# Designing a minibinder against a Streptomyces DUF5133 protein

The target is a DUF5133 domain-containing protein from Streptomyces.

Target sequence: MLTPSPDVMRTLLARYNELQLRHSQDSDYELQRSLEDVTYTLCVSTGTRTVHDALLAADSILRKAASEEEAAAGIPVQRMTGARPAIPKPRTL

Starting binder sequence: MPSPEETIFEIADALSSMSPREALEVALEIMPEWIEEFRKRSPAAGREFERLIQRALRAYRLLIEIEDELSGAQ

Every structure and every verdict on binding here comes from a computed prediction, not a measurement.

## 1. Positions 62 and 70

Changing the binder's L to I at position 62 and L to R at position 70 is predicted to be harmless, so the start remains the running best. Both sit on helix 3. L62 lies against the target's L12, V38 and T41, whereas I62 meets its D37 and T41. R70 gives up packing with target V8 but forms a salt bridge to target D7, so the trades may roughly cancel.

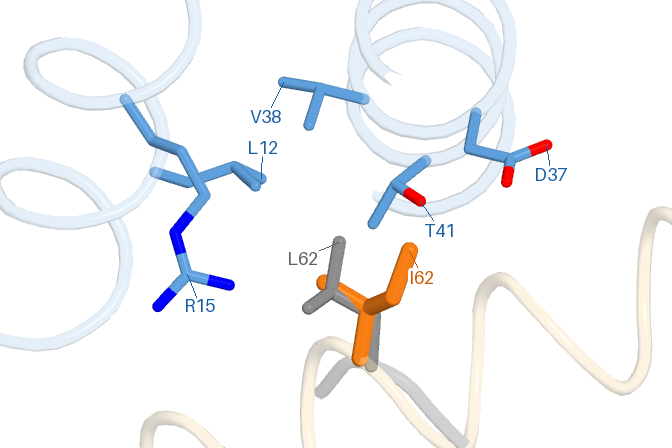
L to I at position 62 near target L12, D37, V38 and T41, with the old side chain gray, the new one orange and target residues blue. The close-ups each come from a single predicted structure, whose polar contacts are dashed; the discussion ignores those that don't recur across predictions.

## 2. Positions 37 and 62

E to V at position 37, with L to Y at position 62, brings no predicted change, and neither is kept. On helix 2, V37 loses the glutamate's contact with target P90. The tyrosine leaves the target's L12, holds its V38 and T41, and gains a hydrogen bond to its R15. There appears to be room for a ring here.

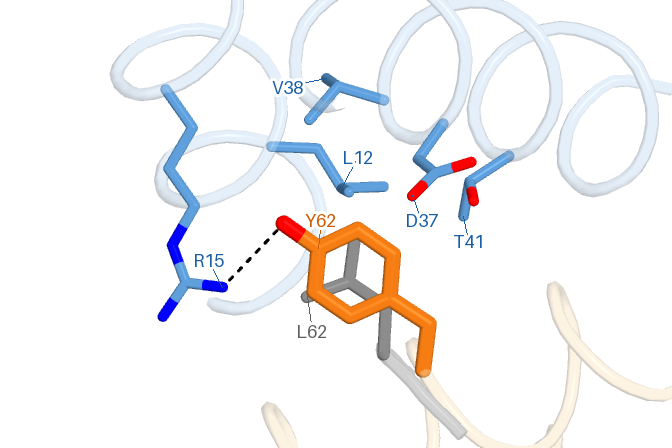
L to Y at position 62, with target L12, R15, V38 and T41.

## 3. Positions 37 and 59

The variant with E to Y at position 37 and A to N at position 59 is expected to bind about as well as the start. Y37 touches target T92 as well as P90. On helix 3, N59 keeps alanine's contact with target T41, hydrogen-bonds to it and reaches target Y40. The added contacts bring no evident benefit, and the running best stands.

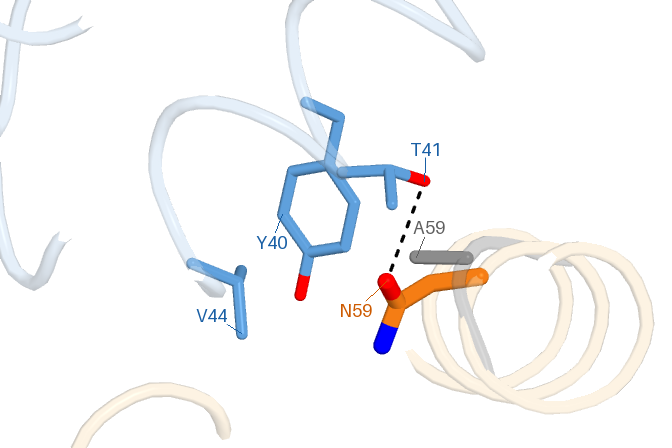
A to N at position 59, with target Y40, T41 and V44.

## 4. Positions 14 and 37

Together, A to S at position 14 and E to G at position 37 are predicted to be harmless, and are not carried forward. Position 14, on helix 1, shifts from target P88 to I87, while glycine loses target P90. With valine, tyrosine and glycine all tolerated, the side chain at 37 seems to matter little.

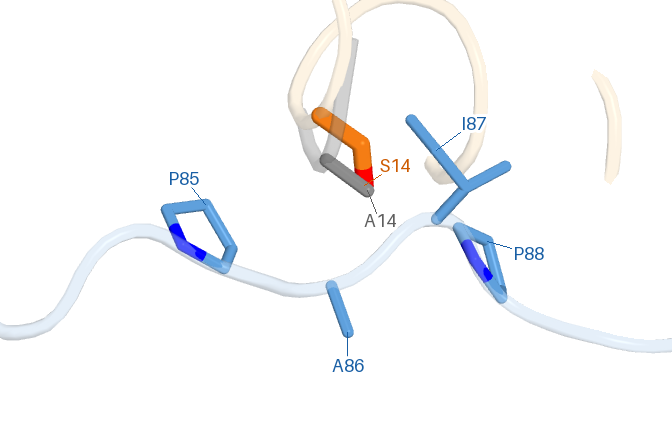
A to S at position 14, with target I87 and P88.

## 5. Positions 66 and 69

I to Y at position 66 plus E to W at position 69 is a predicted loss, and is discarded. In the running best, I66 nestles among the target's V8, T11, L12 and R15, and E69 forms a salt bridge with that arginine. The variant cannot be placed reliably on the target. Crowding or the missing charge could be responsible, but the two helix 3 mutations cannot be judged separately.

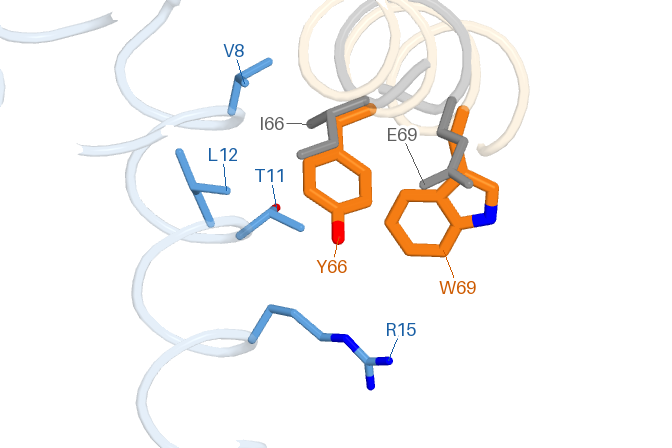
I to Y at position 66 and E to W at position 69, with target V8, T11, L12 and R15.

## 6. Positions 56 and 62

Pairing A to I at position 56 with L to W at position 62 is predicted to be neutral, leaving the running best in place. On helix 3, A56 only grazes target Y40, while isoleucine packs against target Y40 and V44. The tryptophan spreads across the target's R15, L19, D37 and V38, leaving its L12 and T41, and binder A14 loses target P88. A benefit at one site could be hiding a cost at another.

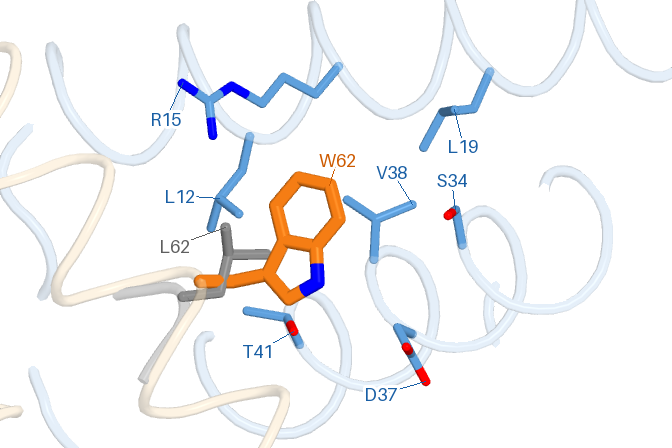
L to W at position 62, with target R15, L19, D37 and V38.

## 7. Position 55

R to V at position 55 is predicted to be harmful and is dropped. Both side chains rest against target Y40 from helix 3, so the contacts alone do not explain the result. Perhaps a long, positively charged arginine suits the aromatic ring better than a short, branched valine, which is also less favorable in a helix.

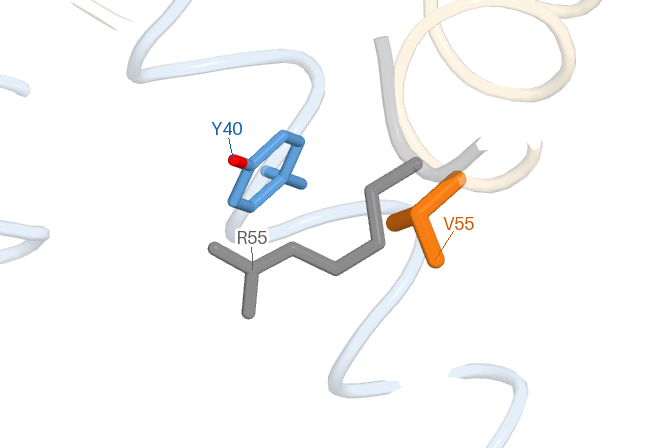
R to V at position 55, with target Y40.

## 8. Position 14

A to E at position 14 makes no predicted difference and is not kept. Where alanine packs against target P88, glutamate only brushes the target's P85, A86 and I87. Elsewhere, binder E67 picks up target V8. As with serine, the P88 contact looks dispensable.

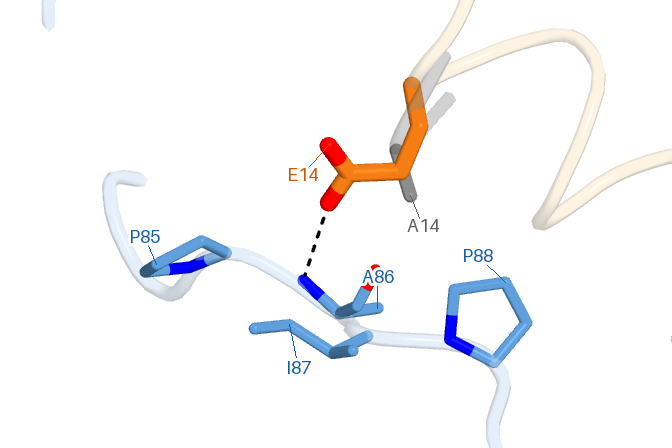
A to E at position 14, with target P85 through P88.

## 9. Position 6

E to D at position 6 is a predicted gain and becomes the running best. The glutamate on helix 1 has no stable partner on the target, but aspartate forms a salt bridge with the target's loop residue R49. Binder F9 also adds contacts with target C43, G47 and T48. Aspartate carries the same charge on a chain one carbon shorter, so the benefit probably comes from geometry.

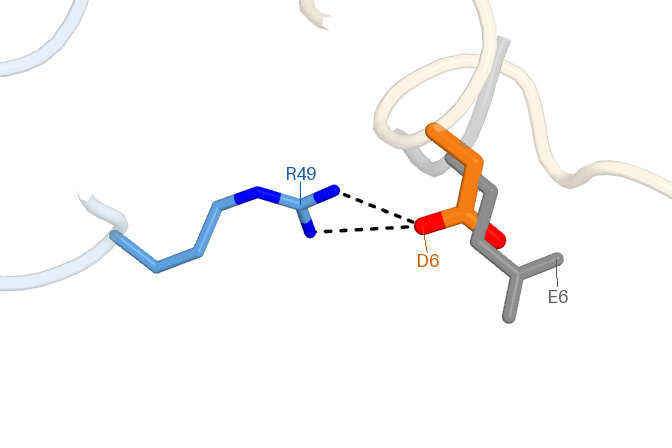
E to D at position 6, with target R49.

## 10. Position 59

With A to E at position 59, the design is expected to be a far weaker binder, and the mutation is rejected. Alanine sits against target T41, and the variant yields no trustworthy bound arrangement. Since asparagine is tolerated in variant 3, polarity alone is an unlikely cause. Glutamate's extra length, or its negative charge near target D37, is more plausible.

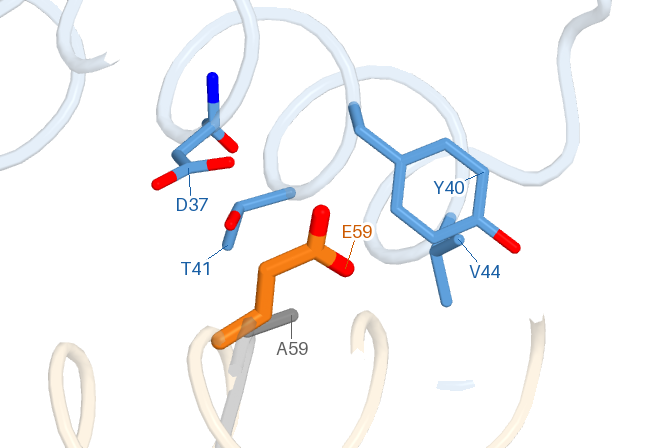
A to E at position 59, with target D37, Y40, T41 and V44.

## 11. Position 62

On its own, L to I at position 62 is predicted to be harmless, and the running best is unchanged. As in variant 1, the side chain trades the target's L12 and V38 for its D37 while holding its T41. This patch seems to accept either hydrophobic shape.

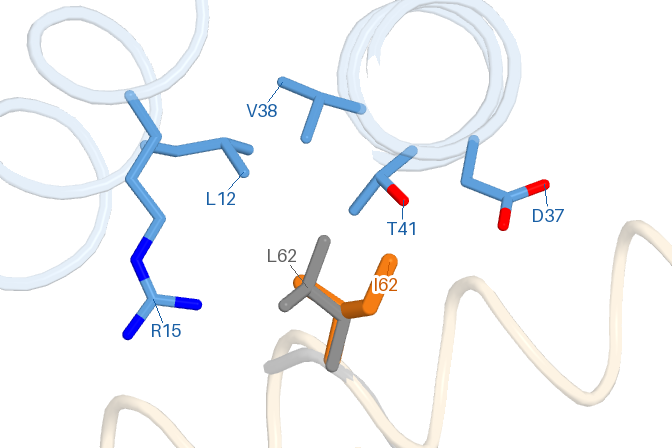
L to I at position 62, with target L12, D37, V38 and T41.

## 12. Positions 8 and 9

I to T at position 8 and F to V at position 9 are jointly predicted to be helpful, and both enter the running best. Position 8 skims target Y40 before and after. F9 packs against the target's C43, G47, T48 and R49, whereas valine hardly reaches R49. Binder D6 loses its salt bridge, and binder A14 loses target P88.

In return, the backbone of binder M18 hydrogen-bonds to the backbones of target M1 and L2, and binder R58 packs against target D37. Smaller side chains on helix 1 may let the binder settle against the target's N-terminus, though neither mutation can take the credit alone.

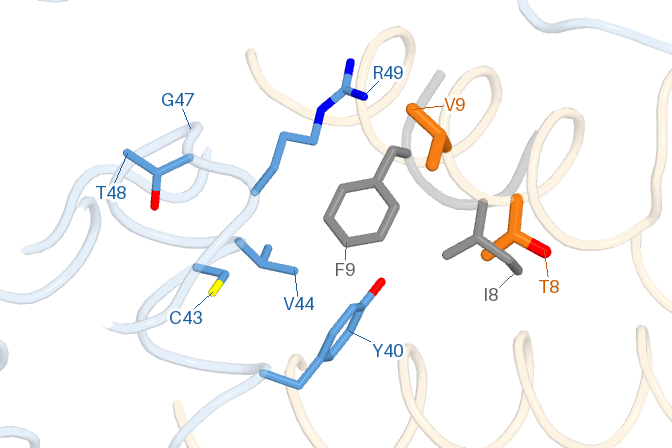
I to T at position 8 and F to V at position 9, with target Y40, C43, G47, T48 and R49.

## 13. Position 30

I to K at position 30 produces a large predicted loss and is set aside. On helix 2, isoleucine touches target I87, while lysine finds no lasting contact. Binder M18 also loses both backbone hydrogen bonds, and binder P20 parts from target L2. A charge at this hydrophobic position may disturb the packing that supports those contacts.

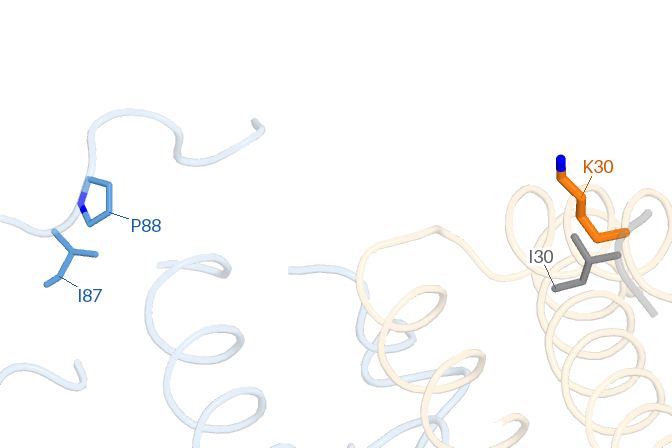
I to K at position 30, with target I87 and P88.

## 14. Position 60

Y to L at position 60 is predicted to be very harmful, so the tyrosine stays. Either residue touches target L2 from helix 3, but with leucine the backbone hydrogen bonds from binder S16 and M18 to the target's N-terminus disappear. The broad ring may hold that end of the target in position to make them.

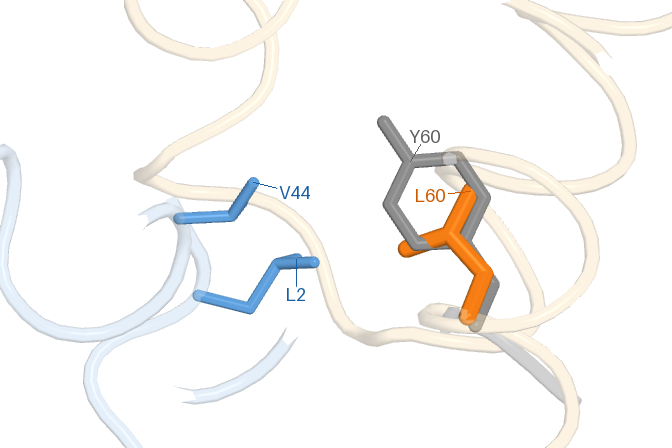
Y to L at position 60, with target L2 and V44.

## 15. Position 10

E to R at position 10 is predicted to be neutral and is not adopted. Both side chains make only glancing contact with target P88 from helix 1, which probably explains why even a reversal of charge has so little effect.

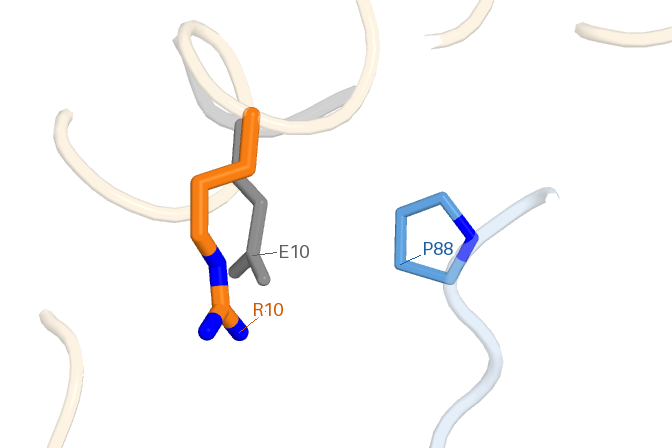
E to R at position 10, with target P88.

## 16. Position 56

A to L at position 56 is expected to give a stronger binder, and it joins the running best. Alanine scarcely reaches target Y40, while leucine packs against both target Y40 and V44, plausibly filling a hydrophobic gap. Isoleucine reaches the same pair in variant 6 without a predicted gain. Leucine's shape may fit better, or that variant's other differences, including W62, may mask a benefit.

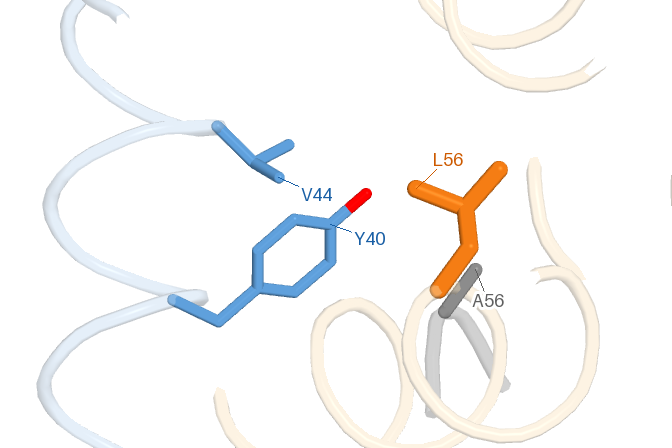
A to L at position 56, with target Y40 and V44.

## 17. Positions 1 and 62

Combining M to S at position 1 with L to I at position 62 is a predicted gain, and both are carried forward. Neither residue at the binder's N-terminus has a steady hold on the target. I62 again exchanges target L12 and V38 for D37 while keeping T41, and binder I66 regains packing against target R15. Because I62 is neutral in variant 11, the gain could reflect the serine, the changed background or their combination. The contacts do not settle it.

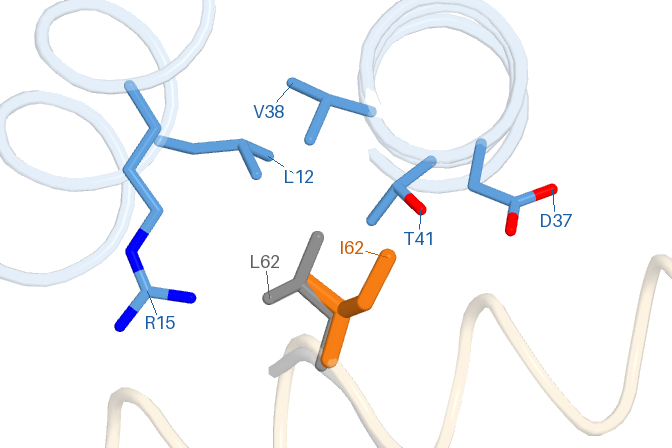
L to I at position 62, with target L12, R15, D37, V38 and T41.

## 18. Positions 14 and 33

A to Y at position 14 and E to I at position 33 are predicted to be harmless, and neither is retained. In this background, these sites on helices 1 and 2 make no consistent target contact before or after mutation. The added hydrophobic surface apparently has nothing to meet.

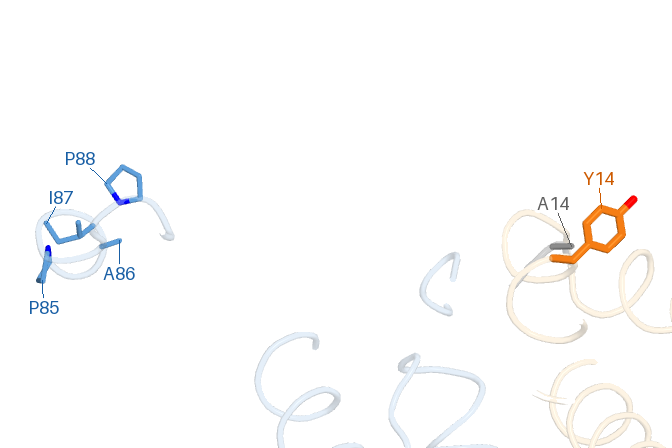
A to Y at position 14, with target P85 through P88.

## 19. Position 58

R to L at position 58 leaves predicted binding about the same, so the arginine stays. On helix 3, R58 forms a salt bridge with target D37 but also lies near the positive charge of target R33. Leucine keeps the packing against D37 and removes both attraction and repulsion, which may offset each other. Elsewhere, binder A59 gains target V44, and binder E5 loses a salt bridge to target R49.

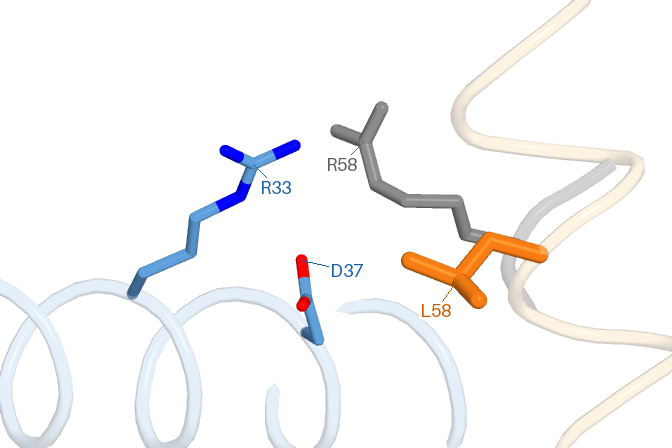
R to L at position 58, with target R33 and D37.

## What this target wants from a binder

The overall best is variant 17, expected to be a far stronger binder than the start, with a confidently predicted interface. It carries M to S at position 1, E to D at position 6, I to T at position 8, F to V at position 9, A to L at position 56 and L to I at position 62.

Final binder sequence: SPSPEDTTVEIADALSSMSPREALEVALEIMPEWIEEFRKRSPAAGREFERLIQRLLRAYRILIEIEDELSGAQ

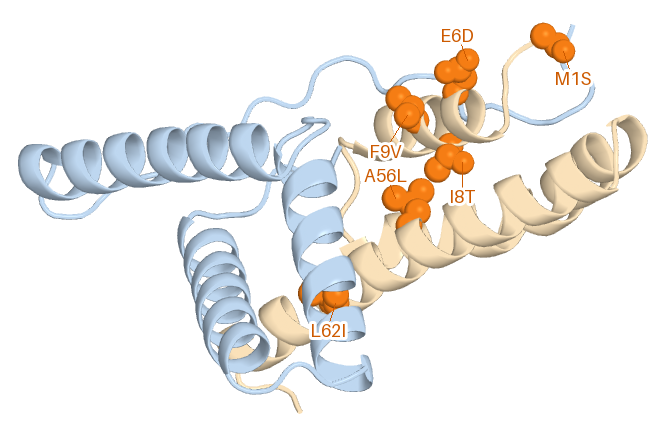
The final complex, with the target pale blue, the binder pale orange and side chains that differ from the start as orange spheres.

The predictions favor an interface carried by helix 3, with a row of aliphatic side chains. Binder L56 covers target Y40 and V44, binder A59, I62 and L63 gather around target T41, and binder I66 and L70 meet the patch around target V8. Position 62 accepts several hydrophobic shapes, whereas 59 appears to need a small, uncharged residue.

Around that row, they favor arginine at 55 against target Y40 and tyrosine at 60 against target L2, which binder P20 also touches. The final model pairs binder E65 and E69 with target R15, and binder E5 with target R49, while the salt bridge from binder R58 appears optional. Away from helix 3, the predictions favor hydrophobic isoleucine at 30 and the smaller threonine and valine pair at 8 and 9. Aspartate at 6 is predicted to help when introduced, although its salt bridge does not persist. Binder positions 10, 14, 33 and 37 tolerate the substitutions tried.

The changes to avoid, by these predictions, are glutamate at 59, lysine at 30 and leucine at 60 above all, followed by valine at 55 and the pair of bulky aromatics at 66 and 69.